Student: The target is the transglycosylase SLT domain-containing protein from Burkholderiaceae.

Target sequence: MEDQGFEACVVQAEAKYAVPSCILRAVHEVESSGNLNPGIVRSNRNGTKDYGVTQINTVWTNYFQRNFGISASQFANNACLAVNGAAYIIRYEINASGDFWTGVGRYHSRTPGEHDRYVRKVATQAQRFGCLIR

Starting nanobody, numbered sequentially: QLQLVESGGGLVQAGGSLRLSCTASGSQNIMGWFRQGPGKEREFVAYIFLHDGSTYYADSVKGRFTISRDNAKNTLYLQMNSLKSEDTAVYYCAASLDGDLLHYDVWGKGTRVTVSS

Tutor: Every structure and binding outcome here is predicted rather than measured.

Student: What does L102→N do to the binder?

Tutor: Computed binding goes down sharply. L102, in the binder's CDR3 loop, sits among the target's F64, F68, I70, F75, N84 and Y88. With asparagine, no reliable complex emerges, probably because a polar amide suits this largely aromatic patch poorly. The starting design remains the current lead.

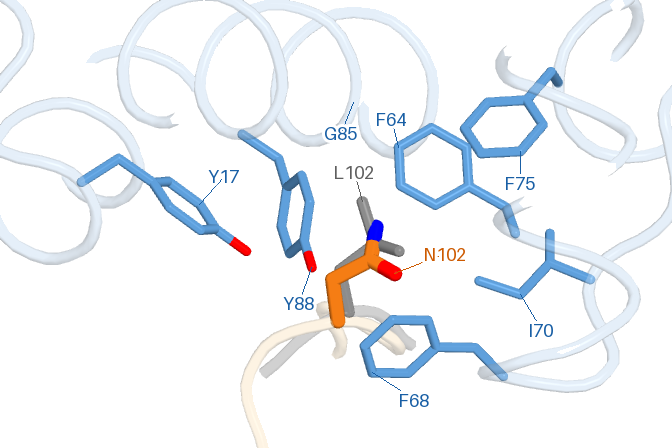
L102→N laid onto the earlier pose near target F64, F68 and F75, with the old side chain gray, the new one orange and target residues blue. These views use one predicted model apiece and draw its polar contacts as dashes; the text goes by what most predictions agree on, which may be fewer bonds.

Student: What about Y56→S + L101→P?

Tutor: The modelled interface improves greatly, and this becomes the current lead. Y56 only grazes target Q74, whereas S56 hydrogen-bonds to the backbone of target G69. P101 keeps leucine's contacts with target I70 and L81, and its ring may stiffen CDR3. Binder Y47 also gains target I70, while binder L102 gains L81 and loses I70, N84 and Y88. Neither substitution can take the credit alone.

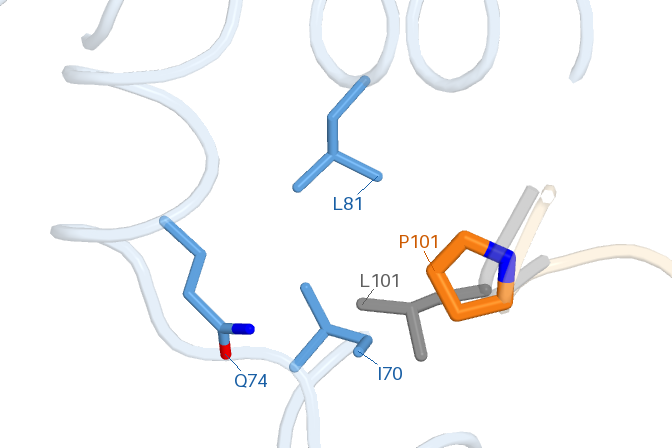
L101→P beside target I70, Q74 and L81.

Student: How does Y47→D + H51→Y compare with that?

Tutor: It is far less likely to bind, by the model. Y47, at the edge of the binder's CDR2, lies against target G69 and I70 and hydrogen-bonds to Q74; binder H51 has no consistent contact. The candidate cannot be placed with confidence. Aspartate plausibly lacks the ring's reach and surface, though either substitution could contribute.

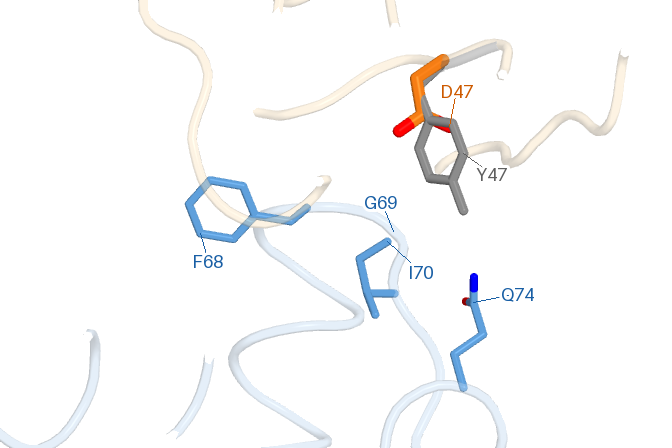
Y47→D laid onto the earlier pose near target G69, I70 and Q74.

Student: And P101→N?

Tutor: Computed binding drops steeply. Proline rests on the target's I70 and L81, and with asparagine the binding arrangement becomes uncertain. Those hydrocarbon side chains offer an amide no hydrogen bonds, and the loop may also miss proline's rigidity.

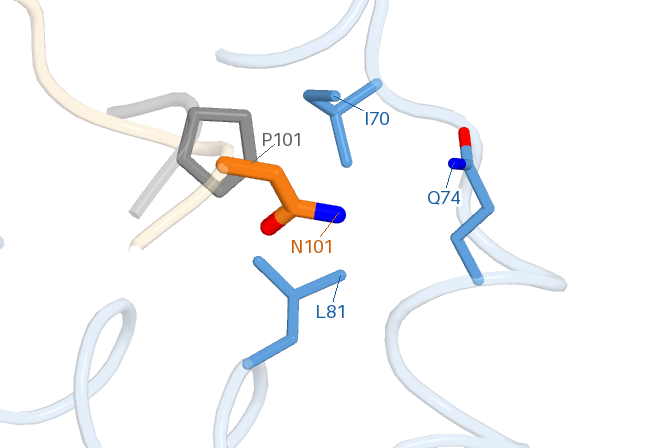
P101→N overlaid on the earlier pose beside target I70 and L81.

Student: What happens with H51→M?

Tutor: Computed binding is about unchanged, so the current lead keeps histidine. Neither side chain touches the target consistently, which suggests that this CDR2 position contributes little.

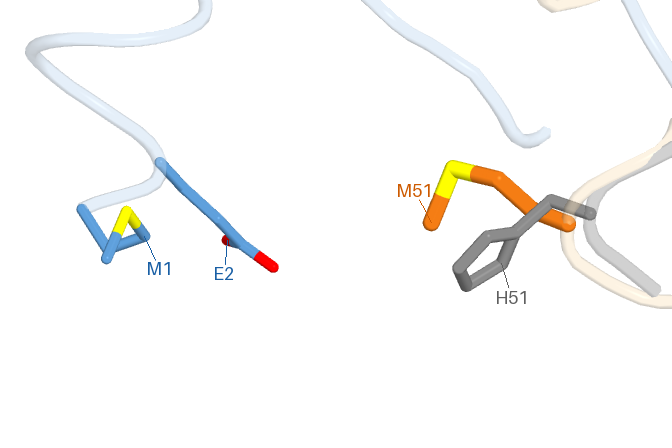
H51→M with target M1 and E2.

Student: How does D100→P + L102→D fare?

Tutor: The modelled interface deteriorates severely. Binder D100 forms a salt bridge with target K16, hydrogen-bonds to Y17 and touches N84, while binder L102 now nestles against F64, F68, F75 and L81. No dependable pose remains. Proline cannot supply those polar bonds, and burying aspartate among hydrophobic residues is costly, so either could be responsible.

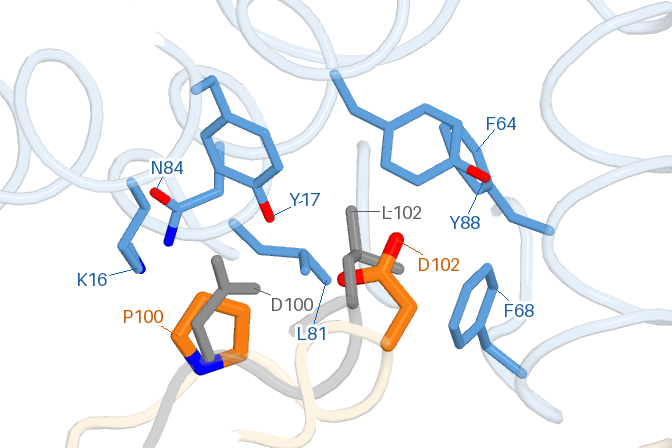
D100→P + L102→D laid onto the earlier pose near target K16, Y17, F64 and F68.

Student: What about H51→A + D98→R?

Tutor: By the model, this candidate is much less likely to bind. Binder D98 pairs with the positive charge of target K16; arginine would bring like charges together, and the binder's placement becomes unreliable. Since H51 has no regular partner, charge reversal is the likelier cause, although it is not isolated.

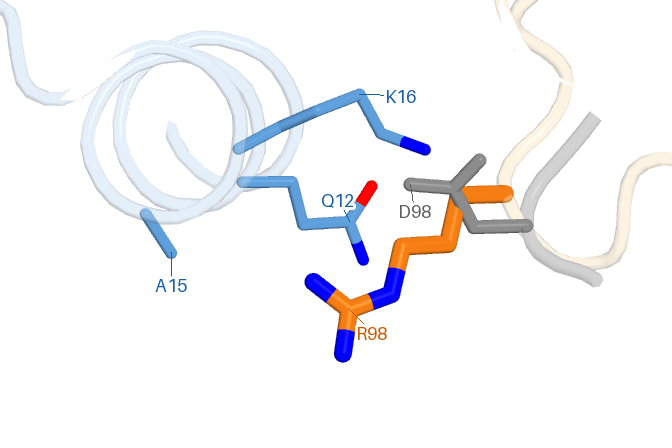
D98→R near target Q12, A15 and K16.

Student: And Q28→S + L102→M?

Tutor: Computed binding goes up, and both substitutions enter the current lead. M102 retains target F64, F68 and F75, gives up L81, and reaches I70, N84 and G85, while binder Y47 loses I70. Methionine is hydrophobic but more flexible than leucine, so it may follow this surface better. Position 28, in CDR1, has no stable contact before or after, though an indirect contribution remains possible.

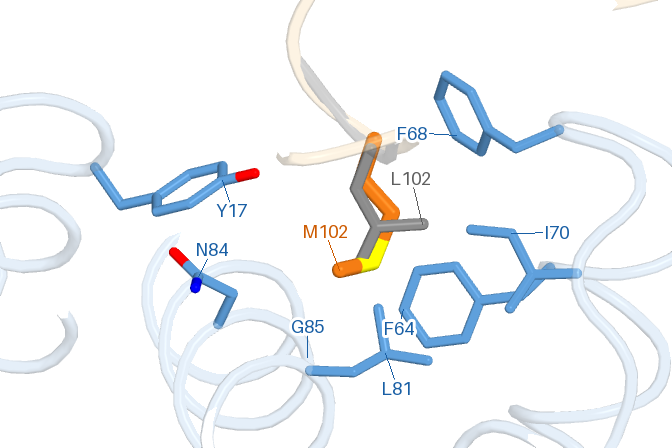
L102→M among target F64, F68, I70, N84 and G85.

Student: What does P101→E do?

Tutor: The modelled interface deteriorates badly. Glutamate still touches target I70 and adds a hydrogen bond to Q74, but loses L81; binder M102 picks up target Y88. The additions apparently cannot offset a charge beside a hydrophobic surface, or the loss of proline's backbone constraint.

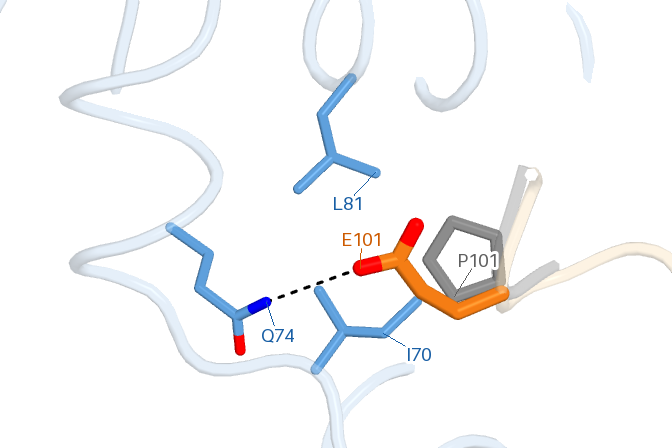
P101→E beside target I70, Q74 and L81.

Student: How about D100→G?

Tutor: Binding becomes far less likely, by the model. Glycine removes the side chain that engages target K16, Y17 and N84, and no convincing complex is predicted. This single substitution shows that D100 matters in its own right, probably through its salt bridge and hydrogen bond, although glycine may also loosen the loop.

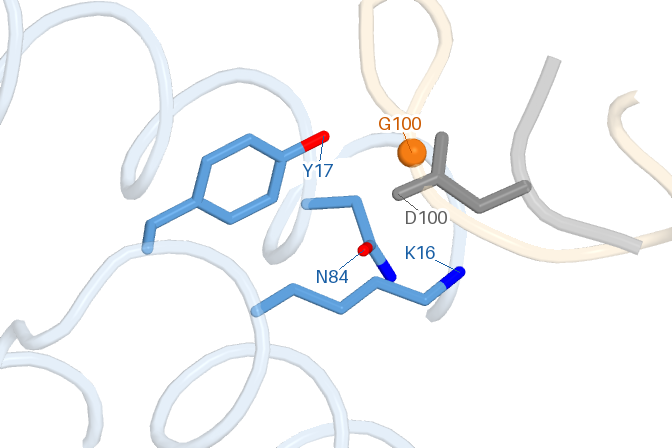
D100→G near target K16, Y17 and N84.

Student: What comes of P101→V + H103→L?

Tutor: Computed binding falls a long way. In the current lead, P101 meets target I70 and L81, and H103 leans on target K16; the candidate has no trustworthy pose. Valine is hydrophobic but lacks proline's ring, and leucine may suit a lysine neighbour less well than histidine does. Their effects cannot be separated.

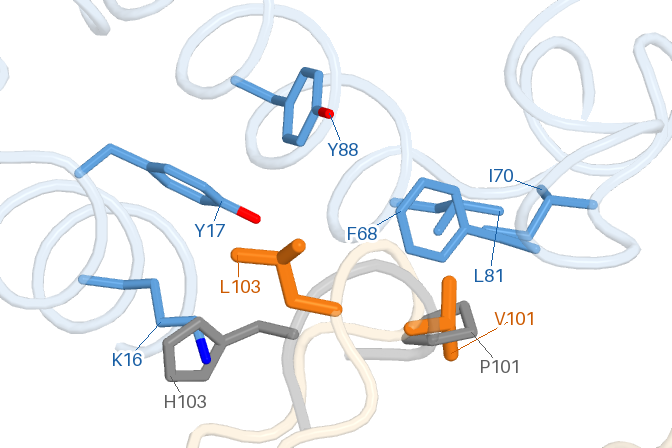
P101→V + H103→L with target K16, Y17, I70 and L81.

Student: And Y47→I + D98→G?

Tutor: The modelled interface deteriorates greatly. I47 only brushes target F68 and G69 and lacks tyrosine's hydrogen bond to Q74, while G98 loses the salt bridge to target K16. Binder S56 settles against target G69, but that seems little compensation for losing polar bonds in separate parts of the site.

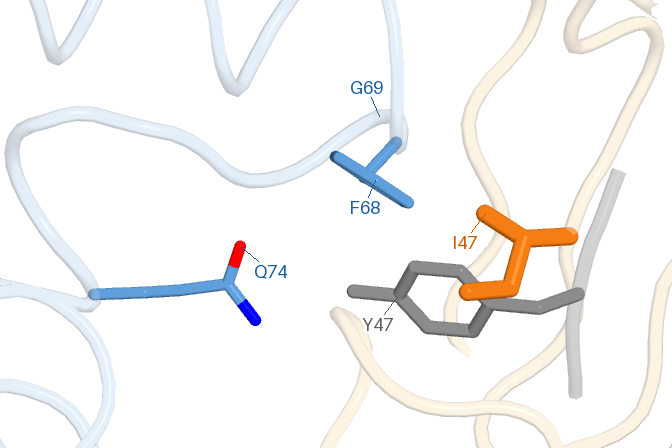
Y47→I near target F68, G69 and Q74.

Student: What about Y47→T + D98→T, at the same positions?

Tutor: Computed binding goes down relative to the current lead, though less drastically. T47 scarcely reaches target F68, and T98 replaces the salt bridge with a hydrogen bond to target K16. Binder S56 and M102 add packing against target G69 and Y88, respectively. Keeping a polar link to K16 may soften the loss.

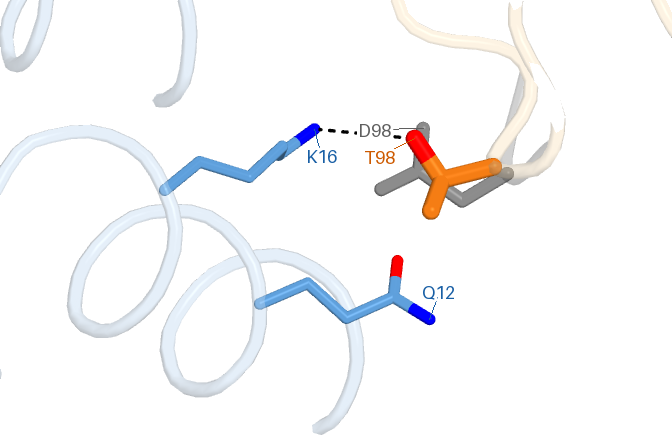
D98→T beside target Q12 and K16.

Student: How does P101→Y do?

Tutor: This candidate is much less likely to bind, by the model. Tyrosine still contacts target I70 and L81, and binder M102 gains target Y88, so the contacts do not explain the result. A need for proline's compact shape or constrained backbone would fit all the variants at 101.

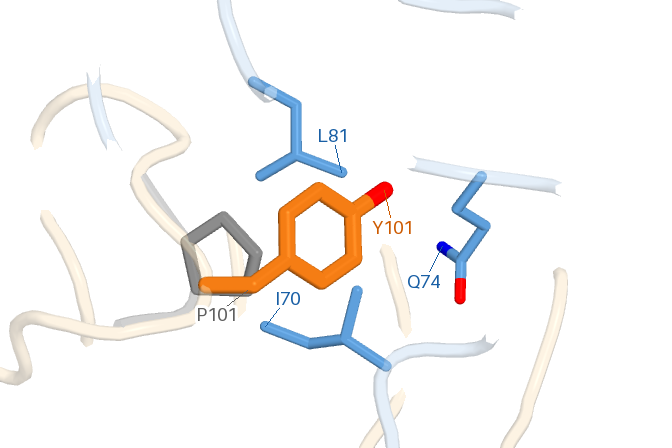
P101→Y beside target I70, Q74 and L81.

Student: What happens with F49→Y + H103→Q?

Tutor: The modelled interface deteriorates. At 49, in CDR2, either ring just skims target Q74. Q103 touches target K16 as histidine does, but binder D98 loses its packing against that lysine. A disturbed fit around K16 is a possible cause, though neither substitution is isolated.

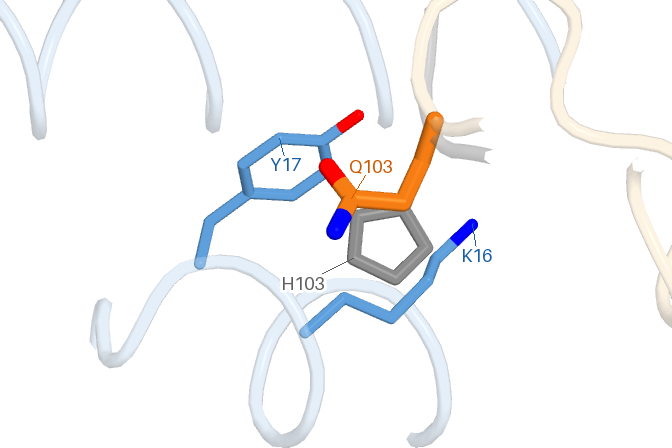
H103→Q near target K16 and Y17.

Student: And F49→V?

Tutor: The candidate is more likely to bind, by the model, and becomes the current lead. Phenylalanine makes only glancing contact with target Q74, and valine has no persistent contact at all, so no new interaction explains the gain. A smaller, branched side chain might better support the binder's local structure.

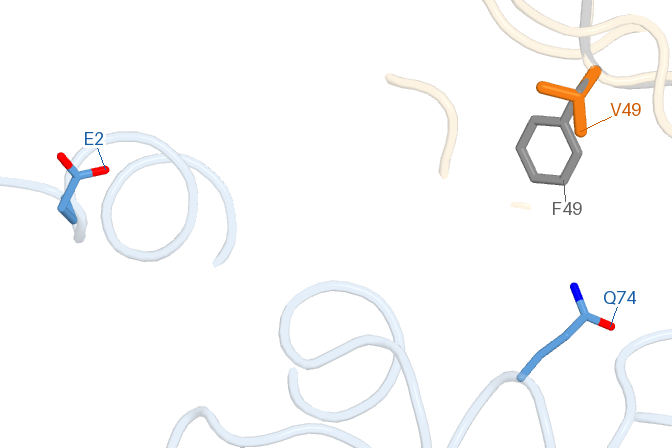
F49→V with target E2 and Q74.

Student: What does D98→E do?

Tutor: Computed binding goes down. Binder D98 lies against target Q12 and K16 and forms the salt bridge to K16, whereas glutamate keeps only the Q12 contact. The charge is the same, so the longer side chain probably carries it out of position.

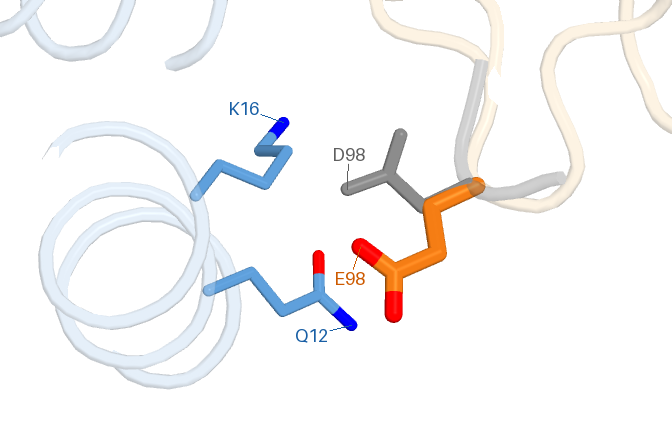
D98→E beside target Q12 and K16.

Student: How about S56→N + D98→R?

Tutor: The modelled interface deteriorates sharply, leaving no well-defined pose. Binder S56 bonds to the backbone of target G69, where the larger asparagine may fit poorly. Arginine again puts a positive charge by target K16. Repulsion would fit both candidates containing R98, but each carries another substitution too.

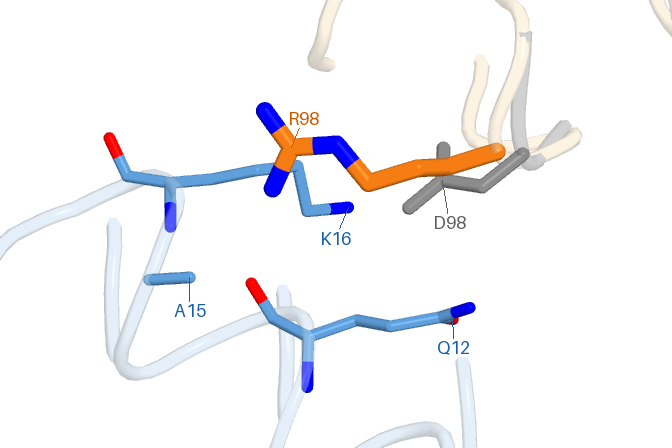
D98→R overlaid on the earlier pose near target Q12, A15 and K16.

Student: Which design ranks highest overall?

Tutor: The one carrying Q28→S + F49→V + Y56→S + L101→P + L102→M. By the model, it is far more likely to bind than the start, and its interface is predicted with confidence.

Its sequence: QLQLVESGGGLVQAGGSLRLSCTASGSSNIMGWFRQGPGKEREFVAYIVLHDGSTSYADSVKGRFTISRDNAKNTLYLQMNSLKSEDTAVYYCAASLDGDPMHYDVWGKGTRVTVSS

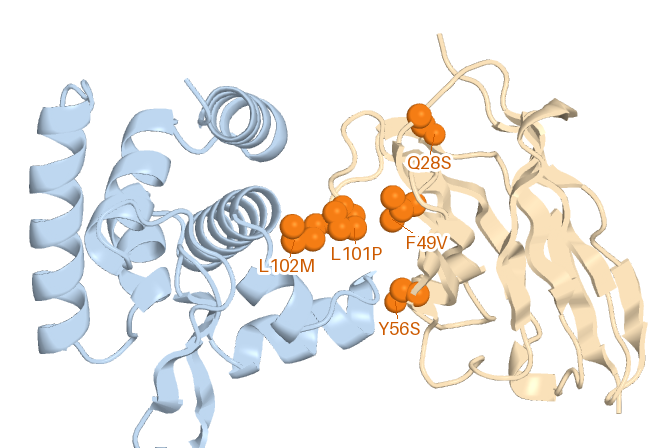
The whole final complex, with the target pale blue, the binder pale orange and side chains that differ from the start as orange spheres.

Student: So what does this target want from a binder?

Tutor: The predictions favor a CDR3 that combines hydrophobic packing with well-placed negative charge. Binder position 102 suits a flexible nonpolar side chain, such as methionine, against target F64, F68, I70 and F75, and 101 suits proline over I70 and L81. Aspartates at 98 and 100 pair with target K16, with D100 also bonding to Y17 and binder H103 resting against the lysine.

Outside that loop, the favored design has F44 against target N67, F68 and G69, a tyrosine at 47 reaching target Q74, and a small hydrogen-bonding serine at 56 by the G69 backbone. Valine is preferred to phenylalanine at 49, despite having no lasting contact.

The predictions argue against polar or charged residues at 102, replacing P101, and removing D100's side chain. Even lengthening D98 to glutamate lowers computed binding. Positive charge at 98 and replacement of Y47 or H103 also look unfavorable, though that evidence comes only from paired substitutions.